# A nanobody against a response regulator's helical surface

The site on this target, a response regulator transcription factor from a Dehalococcoidia bacterium, posed a problem of mixed chemistry. Leucines, a valine, prolines and a phenylalanine formed a nonpolar surface, with arginines and glutamates close by. A binder had to cover the hydrocarbon while leaving the charged groups either water or a polar partner.

Target sequence: MRKSPLILVADDEEPLLRLLKVSLGLEGYDVVTASNGEKAVQAFEGSDPDLAILDIGMPVVDGFGVLKAIREQSTIPVIMLTAMDESSHLERALAGGADDFMTKPFDRIELMARVRAKLRRNGSHHRKQLAESRSRTTGH

Starting nanobody: QVQLQESGGGLVQPGGSLRLSCAASGDISNILLMGWYRQSPGKQRELVATIVLDVPTDHVYSVKGRFTISRENAKNAWYLQMNSLKPEDTGVYYCHAFTWSLKSSWGQGTQVTVSS

A model of the two together, with the target as the first chain:
Amino acid sequence: MRKSPLILVADDEEPLLRLLKVSLGLEGYDVVTASNGEKAVQAFEGSDPDLAILDIGMPVVDGFGVLKAIREQSTIPVIMLTAMDESSHLERALAGGADDFMTKPFDRIELMARVRAKLRRNGSHHRKQLAESRSRTTGH
Amino acid sequence: QVQLQESGGGLVQPGGSLRLSCAASGDISNILLMGWYRQSPGKQRELVATIVLDVPTDHVYSVKGRFTISRENAKNAWYLQMNSLKPEDTGVYYCHAFTWSLKSSWGQGTQVTVSS
């Protein structure tokens, strides 16, 4: 109630980052953005977000690499974005522990609805809660 | 499929004002983000001002309080009001649109020159 959920958004397309930051802000969320995968991992570790939205096709460290880094420490919801719908990306994302998968271009309103649903159902899954999450997960 | 056309650039004295206009045509109903970038001589293009989902955001710090982005009622034109112009504001100004299809469109650019 006191804290707005913090969402990490990682994509190397700067106008999309601006669009998503404003869109999520209008929904009442705080947003941290990252323009590549390396910065995304740093932002995750430095800000402890409640949900991550990751572009797969980022340079150097791609979205799968970021997903792996997050899953070593956290169970927060992760939504993956990709420019093309390829079955190998979907299978790899799910096997890596992603919670949802959307292709670009995507319906902005649909993305916001998926974010709301992931945050409402699972509550908050933070790095600080990792040891506690092994005993139970409170969510809806 | 959005086409953009700038106007309003020119030569102006320091302290003066200019109003840049961008007219959009084509599939304009899907513009989600609109704005202005500039490119100064010898520098990279930089964001000056933007409107995202009707919210003005992201000003270059050096122009804060001097430049204002606004939009016309029909959402087919937007403007950059530039006041208190300085020589360092000299450059080519580009209007920019980002659409639902996640694609950028750019104008041809209009020259702004601030000199005495």

Numbering runs sequentially along each chain and follows no antibody scheme. All structures and changes in binding were computed predictions, and none was confirmed by measurement.

At the start, the nanobody's first two binding loops, CDR1 and CDR2, lay along the target helix bearing Pro15, Arg18, Leu19 and Val22. CDR3 reached the target's Pro15, Leu16 and the loop from Lys104 to Phe106. Each mutant was made from the current lead, the best design up to that point.

## CDR1 and CDR2 along the helix

The way I read the prediction, Thr50Tyr was a large loss for binding. In the starting design, Thr50 of CDR2 hydrogen-bonded to the target's Arg18. The mutant could not be placed reliably on the target, so its contacts were unknown. Tyrosine also carries a hydroxyl, but at the end of a long, rigid ring that probably did not fit where threonine had.

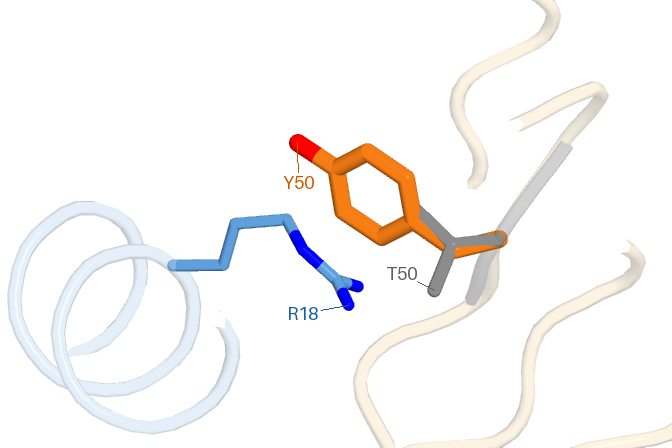
Thr50Tyr is laid onto the earlier pose beside target Arg18, with the old side chain gray, the new one orange and the target blue. These views use one predicted model apiece and draw its polar contacts as dashes; some don't hold up in repeat predictions, and the text doesn't count them.

Mutant Thr57Leu showed enhanced predicted binding and became the current lead. Thr57 in CDR2 had only grazed the target's Val22, and the leucine made no consistent contact at all. The contacts therefore did not explain the gain.

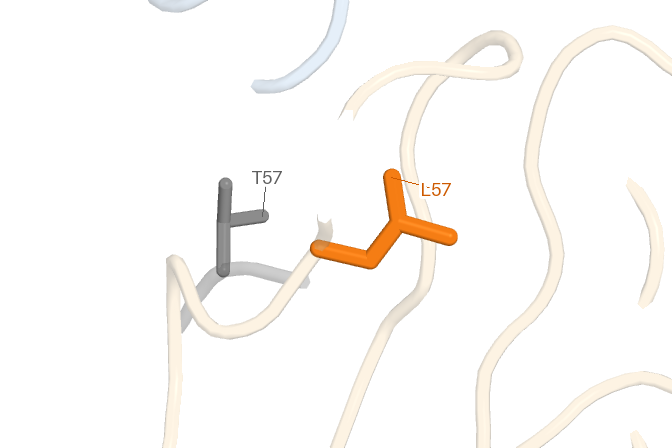
Thr57Leu is shown with the old binder laid onto the new pose and no target residue near enough to draw.

Introduced into the current lead, Leu32Asp + Val52Leu produced a large loss in predicted binding. Leu32 of CDR1 had rested on the target's Leu19, and Val52 of CDR2 on its Arg18, Leu19 and Val22. No dependable complex emerged for the mutant. A carboxylate beside a leucine could have been costly, as could extra bulk at position 52, but the pair did not allow the blame to be divided.

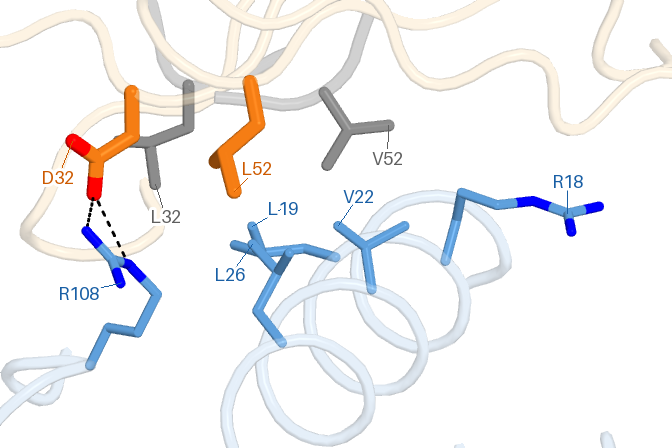
Leu32Asp + Val52Leu is shown with target Arg18, Leu19, Val22, Leu26 and Arg108.

To my eye, Leu53Gly was a severe loss for modelled binding. Leu53 in CDR2 had lain against the target's Leu19 and Arg108, and without it the nanobody's position became uncertain. Glycine removes the side chain and loosens the backbone, and this lead apparently depended on something the leucine supplied.

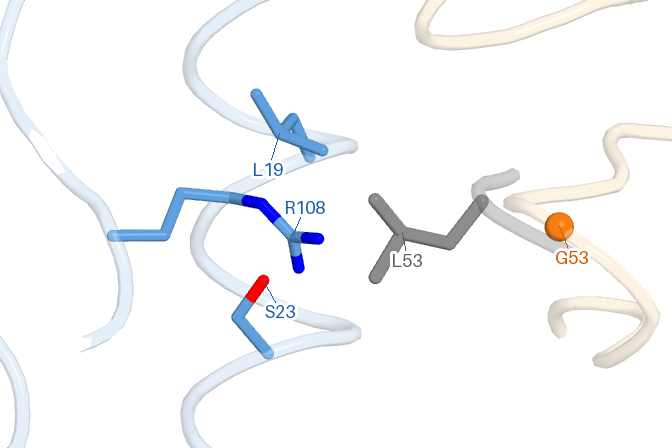
Leu53Gly is shown with target Leu19, Ser23 and Arg108.

## CDR3 and its neighbours on the nonpolar patch

In mutant Leu57Thr + Leu102Gln, predicted binding was about preserved, and the lead stayed unchanged. Neither residue at binder position 57 held a stable contact. In CDR3, Leu102 had covered the target's Leu16, Lys104, Pro105 and Phe106. Glutamine kept Pro105 and Phe106 and added a hydrogen bond to the Phe106 backbone. That bond may have offset the lost packing and the return to threonine, although the glutamine was not tested alone.

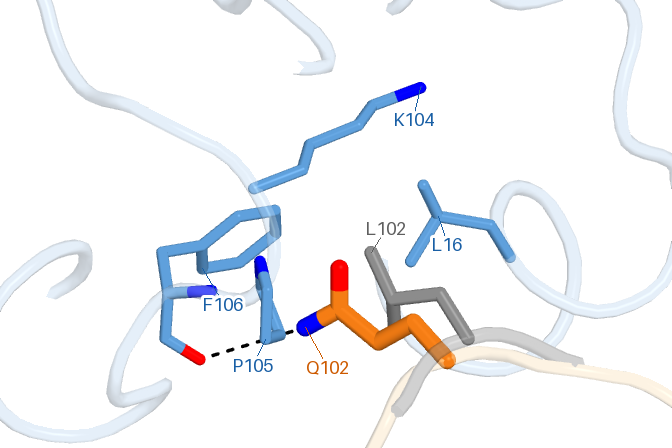
Leu102Gln is shown with target Leu16, Lys104, Pro105 and Phe106.

Placed in the current lead, Thr50Gln + Phe98Ile caused a steep fall in computed binding. The binder's Thr50 had both hydrogen-bonded to and leaned against the target's Arg18, while Phe98 of CDR3 covered the target's Pro15 and Leu16. The mutant gave no trustworthy arrangement to inspect. Glutamine may have been too long for the first role, or isoleucine a poor substitute for a flat ring in the second.

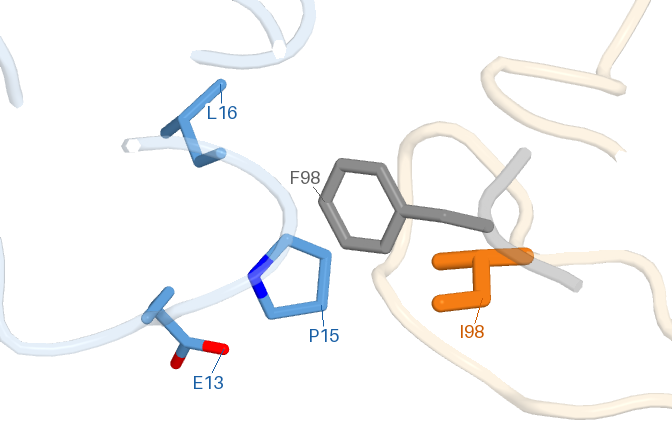
Phe98Ile is shown with target Glu13, Pro15 and Leu16.

As I read it, Leu32Gly + Leu102Met was a predicted gain for binding, and both mutations were carried forward. Gly32 only brushed the target's Leu19, where the leucine had packed. Met102 retained the target's Leu16, Pro105 and Phe106 but let go of Lys104.

Elsewhere, the binder's Phe98 and Trp100 gained contact with target Leu19, and Trp100 also reached target Arg108, while binder Thr50 stopped packing against target Arg18. Removing the leucine at 32 may have made room for the CDR3 rings, but neither mutation could be credited alone.

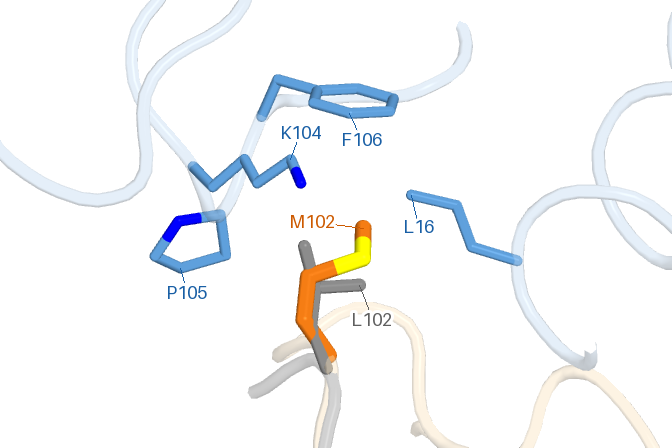
Leu102Met is shown with target Leu16, Lys104, Pro105 and Phe106.

## Around the target's Leu19

Mutant Leu53Gly, made on this new background, showed enhanced predicted binding and became the current lead. By then Leu53 lay against the target's Ser23 and Leu26, no longer its Leu19 and Arg108. Glycine made no lasting contact, but binder Trp100 added target Leu20, and binder Thr50 packed against target Arg18 again.

The same mutation had earlier been very damaging. A plausible reading was that Trp100 had since taken over the leucine's former partners, leaving it dispensable. The value of a side chain depended on its surroundings.

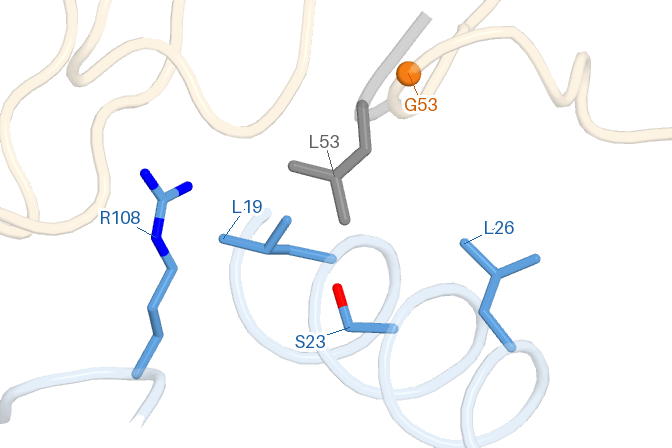
Leu53Gly is shown with target Leu19, Ser23, Leu26 and Arg108.

Introduced into the current lead, Gly32Asn produced a large loss in modelled binding. Glycine had skimmed the target's Leu19, and asparagine merely skimmed Leu19 and Arg108, so the contacts offered little explanation. A polar amide may have been unwelcome beside the nonpolar patch, or CDR1 may by then have favored a backbone shape easier for glycine.

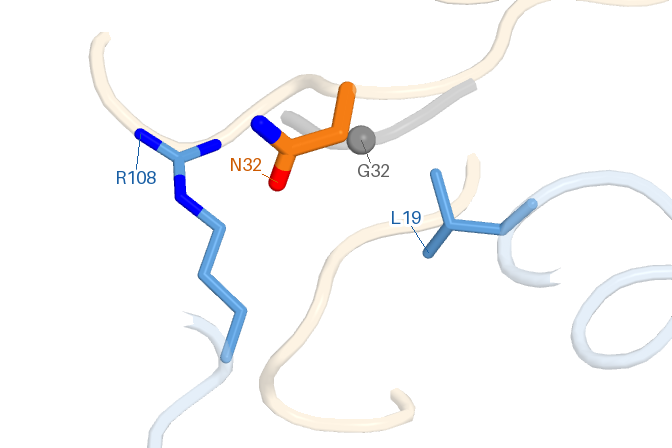
Gly32Asn is shown with target Leu19 and Arg108.

## The CDR3 tip and the target's Pro105 loop

The way I saw it, Met102Gly was a loss for predicted binding. Methionine had spanned the target's Leu16, Pro105 and Phe106, whereas glycine made only a glancing contact with its Glu13. The binder's Val55 picked up target Leu26, apparently too little to repay the uncovered nonpolar surface.

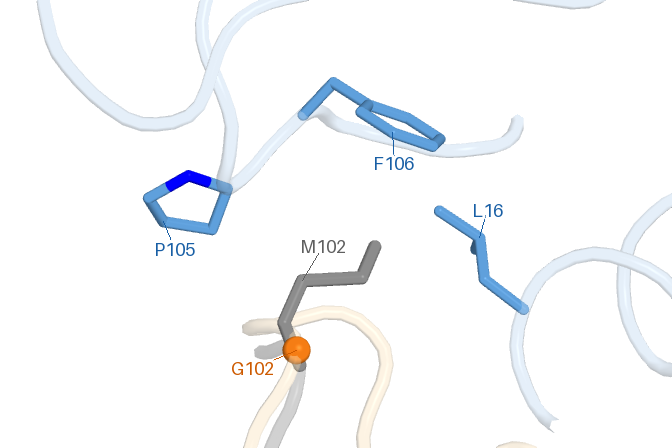
Met102Gly is shown with target Leu16, Pro105 and Phe106.

Mutant Ser101Val left computed binding essentially preserved and was not kept. Serine and valine at this CDR3 position each touched the target's Pro105 only lightly. Added hydrocarbon presumably earned little where it could not be buried.

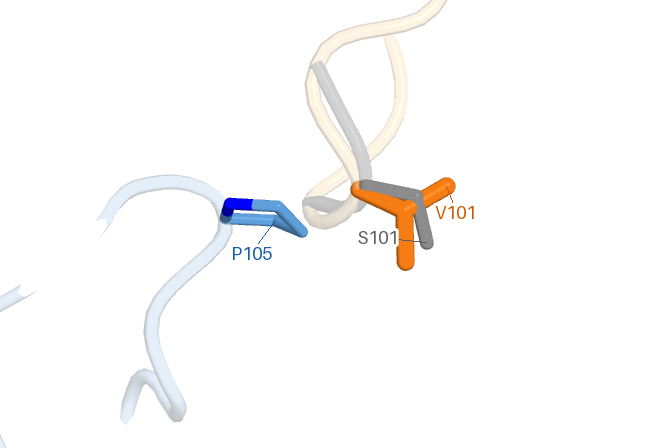
Ser101Val is shown with target Pro105.

## The target's Arg18 and the edge of the interface

Placed in the current lead, Leu57Pro produced a heavy loss in predicted binding. In this lead, Leu57 packed against the target's Arg18 and Val22, and proline held neither. The hydrogen bonds from binder Tyr37 and Thr50 to target Arg18 also vanished, as did the contact of binder Val52 with target Leu19. Proline restricts the backbone and lacks an amide hydrogen, so these wider losses suggested a distortion of CDR2.

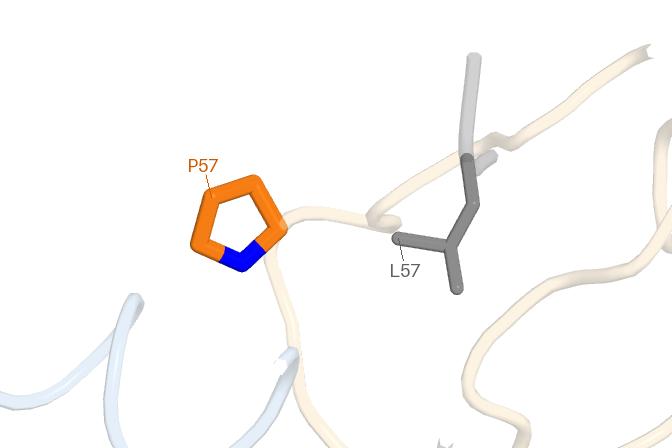
Leu57Pro is shown with the old binder laid onto the new pose and no target residue within drawing range.

By my reading, Ser29Asp was a non-event for predicted binding, and the lead kept its serine. Neither side chain at this CDR1 position engaged the target consistently, so the new charge probably stayed in water.

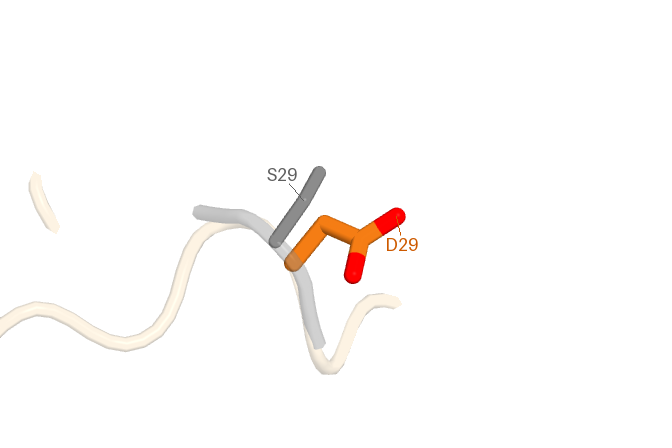
Ser29Asp is shown with no target residue close enough to draw.

In mutant Leu57Glu, modelled binding was roughly preserved, and leucine was retained. Glutamate gave up the target's Val22 but still lay along its Arg18 and formed a salt bridge with it, while binder Val55 gained target Leu26. However, binder Tyr37 and Thr50 lost their hydrogen bonds to that arginine, and Thr50 lost its packing too. The salt bridge seemed to replace existing interactions instead of adding to them.

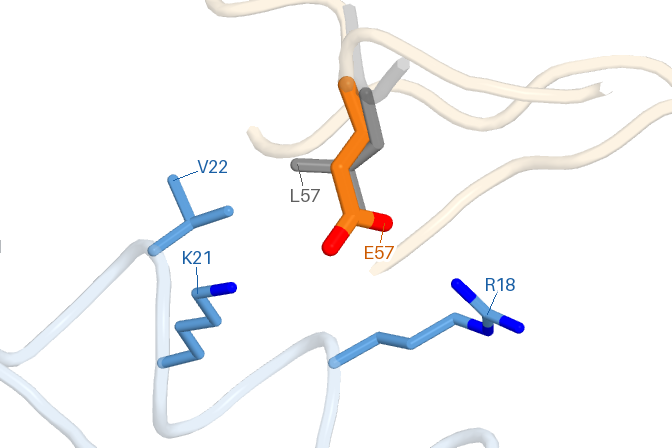
Leu57Glu is shown with target Arg18, Lys21 and Val22.

## CDR1 and CDR3 across the site

Introduced into the current lead, Leu33Ala brought a large loss in computed binding. Leu33 of CDR1 had fitted against the target's Pro15, Arg18 and Leu19, and the mutant had no reliable binding geometry. A methyl group was probably too short to fill the space between those turns of the helix.

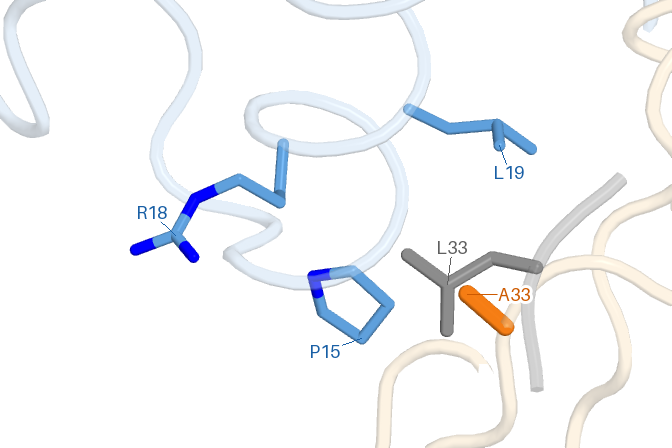
Leu33Ala is shown with target Pro15, Arg18 and Leu19.

In my view, Met102Trp was a predicted loss for binding. Tryptophan kept methionine's contacts with the target's Leu16, Pro105 and Phe106 and added Lys104, but the binder's Trp100 lost target Phe106. The large ring may have gained its own contact at its neighbour's expense.

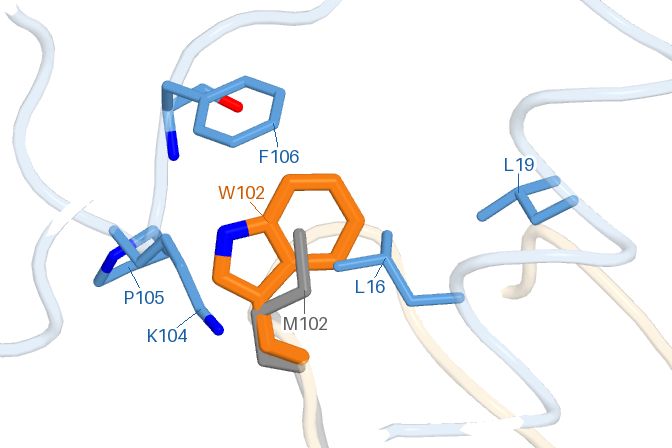
Met102Trp is shown with target Leu16, Leu19, Lys104, Pro105 and Phe106.

Mutant Ser29Asn showed about the same predicted binding and was not adopted. Like serine and aspartate, asparagine found no regular partner on the target, consistent with a position outside the interface.

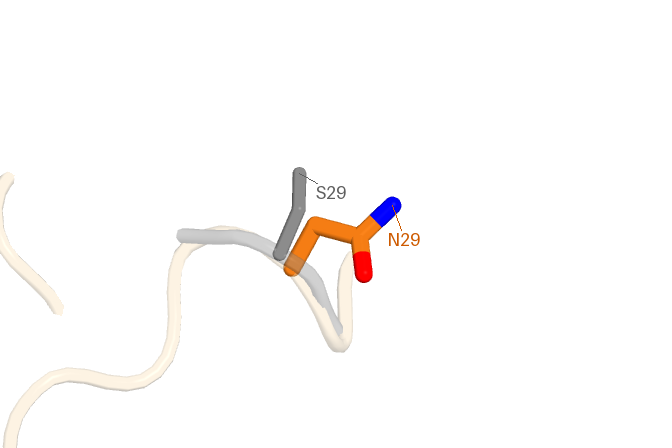
Ser29Asn is shown with no target residue near enough to appear.

## The interface as a whole

The best design carried Leu32Gly + Leu53Gly + Thr57Leu + Leu102Met and was predicted to bind far better than the starting nanobody.

Final sequence: QVQLQESGGGLVQPGGSLRLSCAASGDISNIGLMGWYRQSPGKQRELVATIVGDVPLDHVYSVKGRFTISRENAKNAWYLQMNSLKPEDTGVYYCHAFTWSMKSSWGQGTQVTVSS

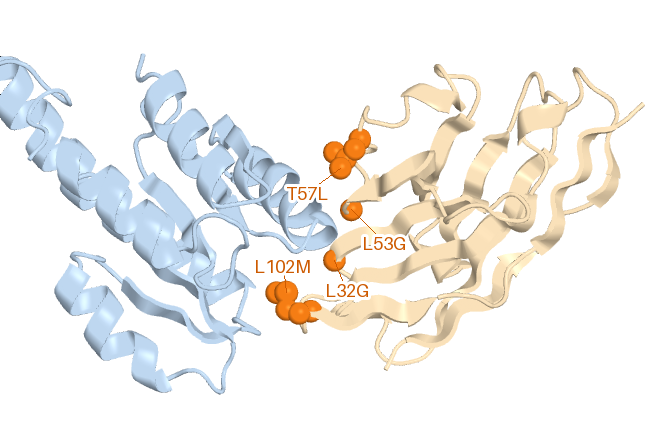
The final complex is shown with the target pale blue, the binder pale orange and the side chains that differ from the start as orange spheres.

The predictions favored broad nonpolar cover of the target's helix. Aliphatic side chains at binder positions 33, 52, 55 and 57 together covered the target's Pro15, Arg18, Leu19 and Val22. The binder's aromatic Phe98 and Trp100 shared target Leu19, with Trp100 extending to target Phe106 and Arg108. Glycines at binder positions 32 and 53 suited this arrangement, the latter only once Trp100 was engaged. At position 102, a medium-sized, flexible chain such as methionine suited the target's Leu16, Pro105 and Phe106 better than glycine or tryptophan did.

For the target's Arg18, the favored design offered hydrogen bonds from Tyr37 and the small Thr50, and a salt bridge from position 57 brought no net benefit. Binder positions 29 and 101 were indifferent to the changes tried. The predictions argued against a bulky ring at 50, asparagine at 32, a shortened side chain at 33 and proline at 57.